The target was a KAP NTPase domain-containing protein from Bacillota, possibly just one domain of it.

Target sequence: MAGNLKRVFPGGNTSEGFYSYYDYLIEHDANRIFVIKGGPGVGKSSMMKKIGHEMVKKGYDVEFHHCSSDNNSIDGIVIPKLKIAMVDGTAPHIVDPKNPGAVDEIIHLGDYWDLEKMEANKEEILKSNKEVGRLFQRAYKFLRASRPVVEDIIDKYKEAMDFGKVNMQTLELIDEVFKNVDVREKVGKERHLFGSAITPNGYVEYTDTILNNIERIYYIKGDMGTGKSTLLEKIYKEAILRGLDVEVYHTPLIPQKIETILIEGINVAFTISNMYTQNNYKTVDLDEYINGDIIDKYNEEIDYDKKMLNELLKQAILNINKAKKEHDVMEKYYIPNMDFEEIEKCRQEILNRILTYER

Starting minibinder: RRRRTPDEIEDAFEQFLQRFRRNRRDGGDDDEDDAEDLRSAFRQFLSQLDDDDDDDDARQILRALFNQFLANNDLLIILLIQSI

The two are predicted to dock like this:
């Protein structure tokens, strides 16, 4: 029976610029981390995907860690049961071995680039690299500008909310979820990632892959400022206190806010993702605690703020898309020199070494 | 069982859209409701695909088609704002 393939983002394009959760890729007590070195176009992502799919076919759960700047590319894979990771070690990911030989291992795919072609096109390559950087910086300016617009909307909803009722709802959820769960004599571990990202293809979400086999999914409904992230934070902190491990998935624009909590050990999840508006388990609707008389005074300002936010996010995504297209132009100077047979041998060697960790 | 061809994947996506449009005429009245309903329906559509299909690429192609559809209909940014 095949394992599950979970898709996540270890970093994101956010209102704070690029935001990284790469430290949460895998635990320090991992059995092995294969750091794949090689330049653009040598087949690192493709090789990792092939290995990941083969392990899924063998019945292992696998995580694909997607690049938020190219969501069709992956920066790594994780096989949690074997405590093994493979990661793209090329800058800007900057994943160098921390425990060389013992846990971390560098795998070289070699330099298959046509150096004469690259030297002949040096000016164009350098020009494209500058333009890619300029376009990302422009996108980040639009993302940063969106933050105060979001905060203006949030402030209005906060004025209208009955947070006493939100607190009571939070306590009811904690009681319901944990009443039959023994407190464990350990400190719960927390792991922070993104389940969605702002990418060259716009807003991409993989929450359904993260929650694929979860029995109890609580959908937390509410507008900005209704207390969704605070409610989720209180629940996951409660799980940690009880010795349960938690995965915390953050929102793509505001990386401090929580989108999804997964408590795999008790098969429970909480999400604000509207993939789950028609969820067969439970919906918790925080909009029920909005004072309509108060919020209605702000309808015109909220509508204006949302239109402004729409334009800022649209421009950010446009510039990220342009940066990806410019990067693709530069990358064409690297791709033609792949050595398929050498890469396939490397893939087989790595796969065989991964399988030595089966128990 | 055999893997889906690219044409079969595109046909499945078009059939999904046709089912959504038929059901939509009985409800929903603005872009924000459409975006929310469409996203939830797409998740259910993906969950109903045959688990024997070992081609994860088919699901990824469907996600790409869906995102392109959302972008072309000005719904993608609405969904991003709703995620806040």
């Amino acid at each position: 029976m095949a394992g599950n393939l979970k898709r996540v983002f270890p970093g994101g394009n956010t209102s704070e610029g690029f935001y990284s959760y790469y430290d949460y890729l895998i635990e320090h007590d991992a059995n092995r981390i294969f750091v794949i070195k090689g330049g653009p176009g040598v087949g690192k992502s493709s090789m990792m995907k092939k290995i990941g799919h083969e392990m899924v076919k063998k019945g292992y759960d696998v995580e694909f860690h997607h690049c938020s700047s190219d969501n069709n590319s992956i920066d790594g894979i994780v096989i949690p049961k074997l405590k093994i990771a493979m990661v793209d070690g090329t800058a800007p990911h900057i994943v160098d071995p921390k425990n060389p030989g013992a846990v971390d291992e560098i795998i070289h795919l070699g330099d298959y680039w046509d150096l004469e072609k690259m030297e002949a096109n040096k000016e164009e390559i350098l020009k494209s690299n500058k333009e890619v950087g300029r376009l990302f910086q422009r996108a980040y300016k639009f993302l940063r500008a969106s933050r105060p617009v979001v905060e203006d909307i949030i402030d209005k909803y906060k004025e209208a909310m009955d947070f006493g009722k939100v607190n009571m709802q939070t306590l009811e959820l904690i009681d319901e979820v944990f009443k039959n769960v023994d407190v464990r004599e350990k400190v719960g571990k927390e792991r922070h990632l993104f389940g969605s990202a702002i990418t060259p293809n716009g807003y991409v979400e993989y929450t359904d892959t993260i929650l694929n086999n979860i029995e109890r999914i609580y959908y937390i409904k509410g507008d900005m400022g209704t207390g969704k992230s605070t409610l989720l934070e209180k629940i996951y902190k409660e799980a940690i206190l009880r010795g349960l491990d938690v995965e915390v998935y953050h929102t793509p624009l505001i990386p401090q806010k929580i989108e999804t909590i997964l408590i795999e050990g008790i098969n429970v999840a909480f999400t604000i993702s509207n993939m789950y508006t028609q969820n067969n388990y439970k919906t918790v609707d925080l909009d029920e605690y909005i004072n309509g008389d108060i919020i209605d005074k702000y309808n015109e300002e909220i509508d204006y703020d949302k239109k402004m936010l729409n334009e800022l996010l649209k421009q950010a995504i446009l510039n990220i898309n342009k940066a990806k297209k410019e990067h693709d132009v530069m990358e064409k100077y690297y791709i033609p020199n792949m050595d398929f047979e050498e890469i396939e041998k490397c893939r087989q060697e790595i796969l065989n070494r991964i399988l030595t960790y089966e128990r | 069982r055999r893997r889906r061809t690219p044409d079969e994947i595109e046909d499945a996506f078009e059939q999904f859209l046709q089912r959504f449009r038929r059901n939509r005429r009985d409800g929903g009245d603005d872009d924000e409701d459409d975006a929310e309903d469409l996203r939830s329906a797409f998740r259910q559509f993906l969950s109903q695909l045959d688990d024997d299909d070992d081609d994860d690429d088919a699901r990824q192609i469907l996600r790409a088609l869906f995102n392109q559809f959302l972008a072309n209909n000005d719904l993608l940014i609405i969904l991003l704002i709703q995620s806040i």

All structures and binding outcomes here came from computed models of the complex, and none was measured.

Round 1 tried R43L in the binder's second helix. The arginine had rested against the target's D208, M275 and Y276 and hydrogen-bonded to the backbone of M275 and Q278. The edit was predicted to be deleterious, so the starting design remained the parent sequence. Leucine still reached D208 and M275, but its side chain could not make hydrogen bonds. Nearby, binder R39 lost its bond to target Y203 and binder S40 its bond to the M275 backbone, so the cost may have come from a wider loosening of this helix.

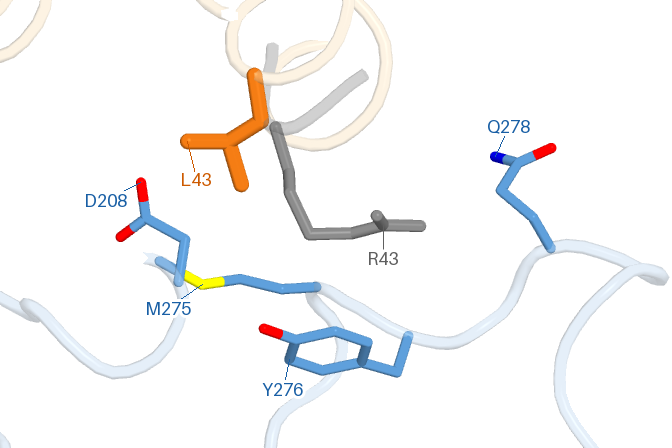
R43L with target D208, M275, Y276 and Q278, showing the old side chain in gray, the new one in orange and target residues in blue. Here and below, any dashes link polar atoms that lie close in one sampled model; the description keeps to bonds found in a majority of the models.

Round 2 combined A71N/L76G. A71, in the third helix, had no consistent contact with the target, while L76, in the fourth, lay against target G202 and Y203. The pair was predicted to be beneficial and became part of the parent sequence. N71 hydrogen-bonded to the backbone of target N201, and G76 only grazed Y203. An amide suits exposed loop backbone, and removing the leucine may have given that loop room, but neither edit was tested alone.

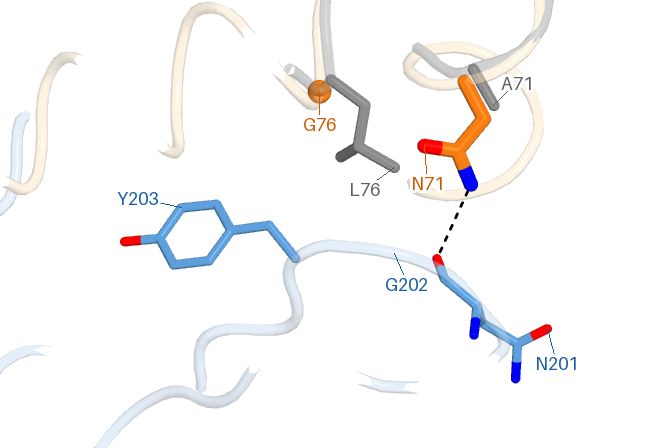
L76G and A71N with target N201, G202 and Y203.

In round 3 the edits were D53I/I81K. Binder D53, in a loop, had touched target K57, and I81, in the fourth helix, sat against target L309 and N310. The prediction for this variant was deleterious, and it was dropped. I53 contacted target V56 instead, while K81 kept both neighbors and added a hydrogen bond to N310. Binder N71 lost its bond to N201. Placing a charge beside the greasy L309 may have been costly, as may removing an acid from beside K57.

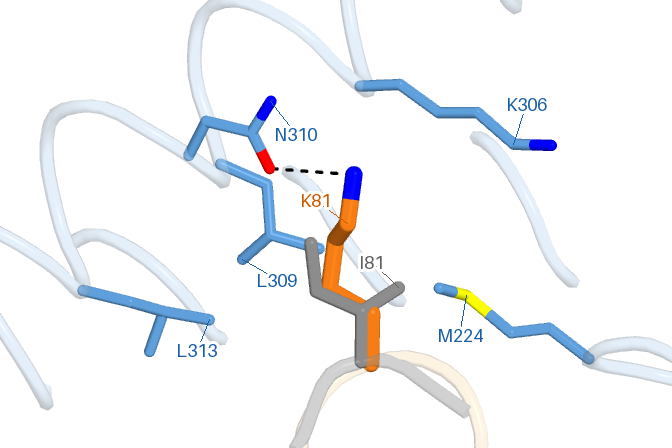
I81K with target K306, L309, N310 and L313.

Round 4 tested Q60L/D74A. Q60, in the third helix, had leaned on target R7 and hydrogen-bonded to it, whereas the loop residue D74 only brushed target K314. Together the edits were predicted to be deleterious, and neither was kept. L60 hardly reached R7, and A74 had no lasting contact. The leucine seemed the likelier cause, since it offered the arginine no hydrogen-bond acceptor and D74 had little contact to lose.

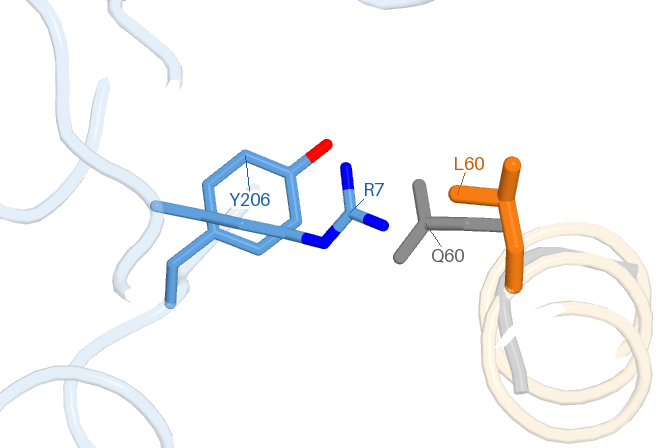
Q60L with target R7 and Y206.

Round 5 paired R43M/Q60E. In the parent sequence, R43 bonded to the backbone of target M275, Q278 and N279 and lay against M275 and Y276, while Q60 engaged R7. The predicted effect was neutral, and the parent sequence stood. M43 settled against D208 and M275 without the backbone bonds, and E60 formed salt bridges with target R7 and K49. An acid suited that basic patch and may have offset a loss at position 43, though both edits could simply have been harmless.

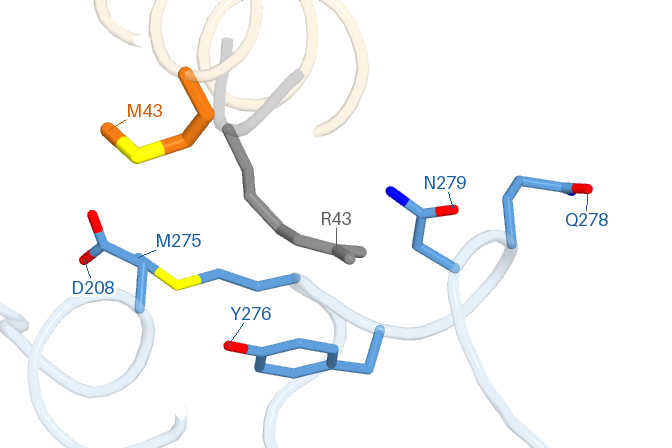
R43M with target D208, M275, Y276, Q278 and N279.

Round 6 introduced N67Y/L80H. N67, in the third helix, had only skimmed target N201, Y203 and V204. L80, in the fourth, nestled against target I198, Y203 and L313. This combination was predicted to be strongly deleterious and was discarded. Y67 gained contacts with V204 and E205, including a bond to the E205 backbone. H80 kept Y203 but left I198 and L313 for P252 and L253, and binder R43 lost its bonds to M275 and Q278. A polar ring was probably a poor fit for the hydrophobic site, although the bulky tyrosine could also have shifted the binder.

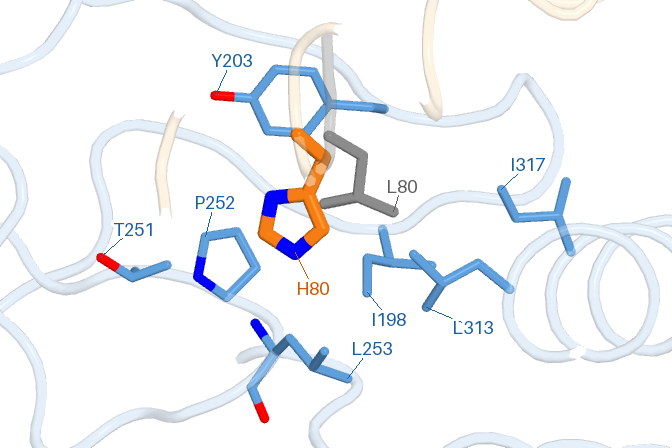
L80H with target I198, Y203, P252, L253 and L313.

R39M/R63N followed in round 7. R39, in the second helix, had lain across target Y203, E205 and M275, forming a salt bridge with E205. R63, in the third, lay against target Y206 and paired with D208. The modelled outcome was deleterious, leaving the parent sequence unchanged. M39 touched E205, N274 and M275, but N63 made no stable contact, and binder D56 and Q60 lost their polar links to target R7. Both arginine salt bridges were gone, and the shorter N63 may have left the third helix poorly anchored.

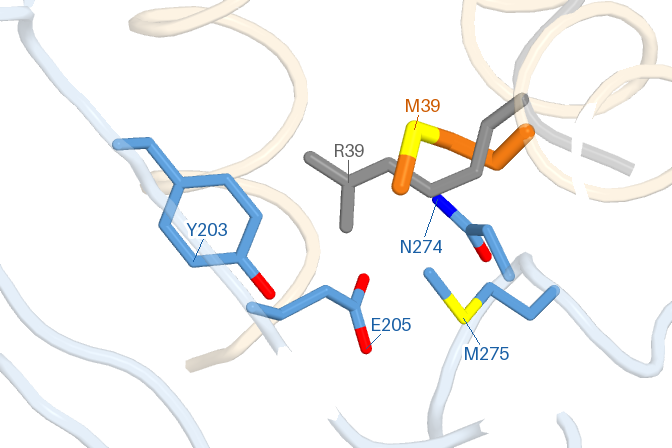
R39M with target Y203, E205, N274 and M275.

Round 8 made the single edit R39S, again replacing the arginine that spanned target Y203, E205 and M275. It was predicted to be beneficial and was carried forward. Serine sat against target N274 and hydrogen-bonded to the M275 backbone, a bond that binder S40 gave up. Binder N67 gained contact with V204 and L79 with N274, while N71 traded its hydrogen bond to N201 for simple contact. A small polar side chain may have let the helices seat more closely. The E205 salt bridge was evidently dispensable, which made R63N the stronger suspect in round 7.

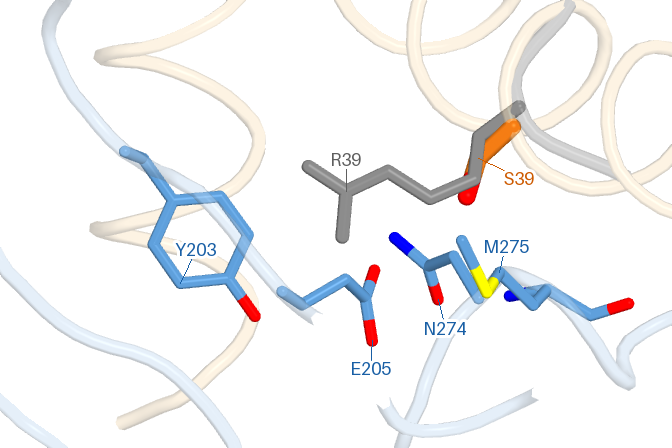
R39S with target Y203, E205, N274 and M275.

Round 9 changed two binder loop residues with D54Y/D74G. D54 had no regular partner on the target, and D74 by then formed a salt bridge with target K314. The prediction came out beneficial, and both edits entered the parent sequence. Neither new residue held a contact with the target, so direct interactions did not explain the gain. Binder I77 did newly reach target I317, perhaps because glycine let the loop reposition the fourth helix, but the two edits were never separated.

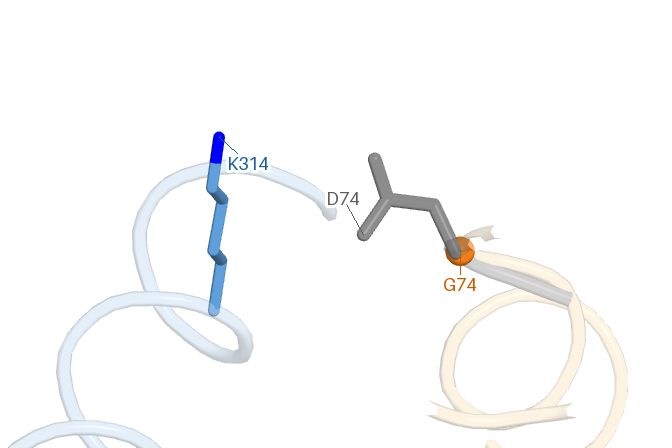
D74G with target K314.

Round 10 applied I77F/Q82R to the fourth helix. I77 had fitted against target N310, L313, K314 and I317, and Q82 had hydrogen-bonded to target N274. These edits were predicted to be deleterious and were not retained. F77 touched only N310 and L313, and binder I81 lost N310. R82 gave up the hydrogen bond and made only glancing contact with target D223, K228 and N274. The rigid ring may have fitted the target helix less well than isoleucine, and the arginine found no firm partner, so either could have been responsible.

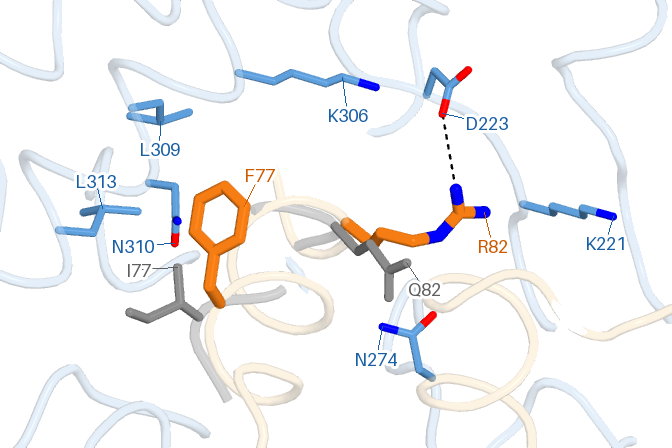
I77F and Q82R with target D223, N274, N310 and L313.

For round 11 the edits were E36I/R43Q, both in the second helix. E36 had rested on target N274 and T277, and R43 still bonded to the backbone of M275, Q278 and N279. The pair was predicted to be neutral, so the parent sequence was kept. I36 touched the same two residues, and Q43 stayed against M275 and Y276 without the backbone bonds. Binder S40 and Q82 also lost their bonds to target Q278 and N274. Retained surface contact apparently mattered more here than these hydrogen bonds.

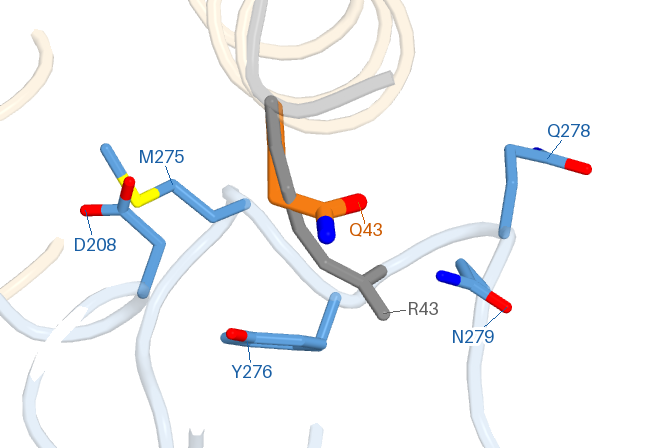
R43Q with target D208, M275, Y276, Q278 and N279.

Round 12 tried E36T/R43L, replacing the same glutamate beside target N274 and T277 and the same backbone-bonding arginine. Neutral was again the prediction, and neither edit was adopted. T36 preserved both contacts, L43 lay against target D208, M275 and Y276, and binder S40 lost its bond to Q278. Position 36 seemed to need no charge, since both isoleucine and threonine covered the same patch.

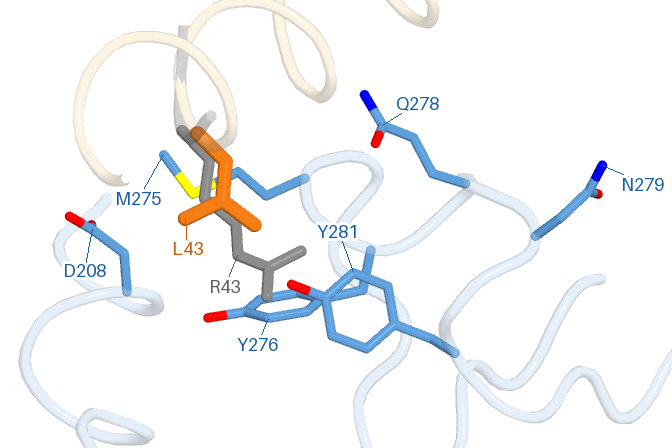
R43L with target D208, M275, Y276, Q278, N279 and Y281.

Round 13 tested R43L alone on the current parent sequence, removing the arginine's bonds to target M275, Q278 and N279. This time the edit was predicted to be neutral, and the arginine stayed. Leucine again contacted D208, M275 and Y276, and binder S40 lost its bond to Q278. The contrast with round 1 suggested that the background mattered. There, leucine had missed Y276 and disturbed the contacts of binder R39, which serine had since replaced.

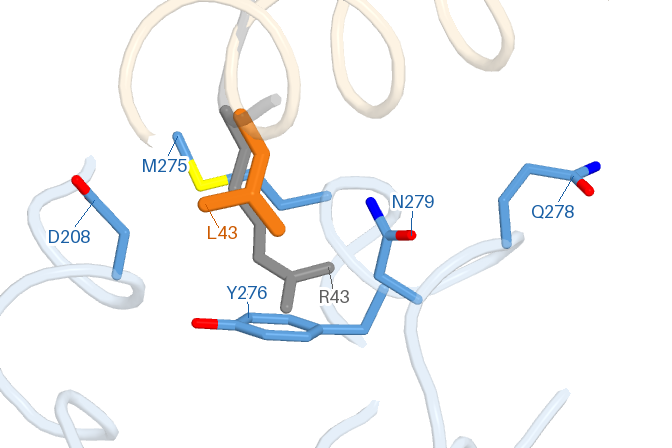
R43L with target D208, M275, Y276, Q278 and N279.

The best design came from round 9 and carried R39S/D54Y/A71N/D74G/L76G. It was predicted to bind far better than the starting design, with a confidently modelled interface.

Final sequence: RRRRTPDEIEDAFEQFLQRFRRNRRDGGDDDEDDAEDLSSAFRQFLSQLDDDDYDDDARQILRALFNQFLNNNGLGIILLIQSI

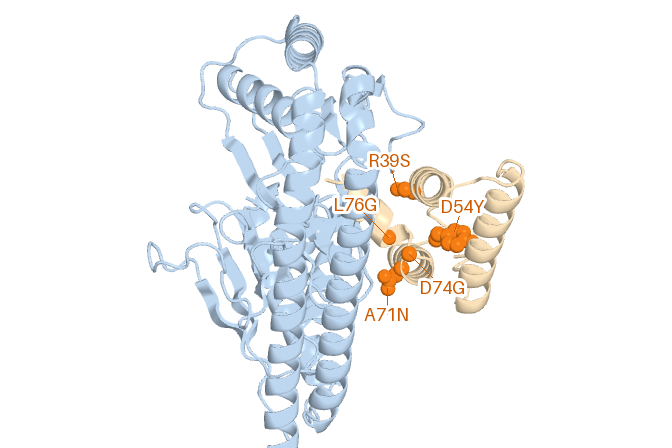
The whole final complex, with the target in pale blue, the binder in pale orange and side chains that differ from the start as orange spheres.

Overall, the predictions favored aliphatic side chains along the binder's fourth helix: L80 against target I198, Y203, P252 and L313, and I77 and I81 against the target helix spanning L309 to I317. Binder L79 and I84 extended this hydrophobic face but were never varied. The third helix supplied polar partners, with D56 and Q60 facing target R7 and R63 facing D208. Glutamate also appeared acceptable at position 60.

The clearest single preference was a small, polar serine at binder position 39, beside target N274 and M275. Positions 36 and 43 were tolerant in the final background. N71 with G76, and Y54 with G74, were favored as pairs. The models argued against histidine at 80 most of all, and also against lysine at 81, phenylalanine at 77, arginine at 82, leucine at 60 and asparagine at 63, though each was tested only alongside a second edit.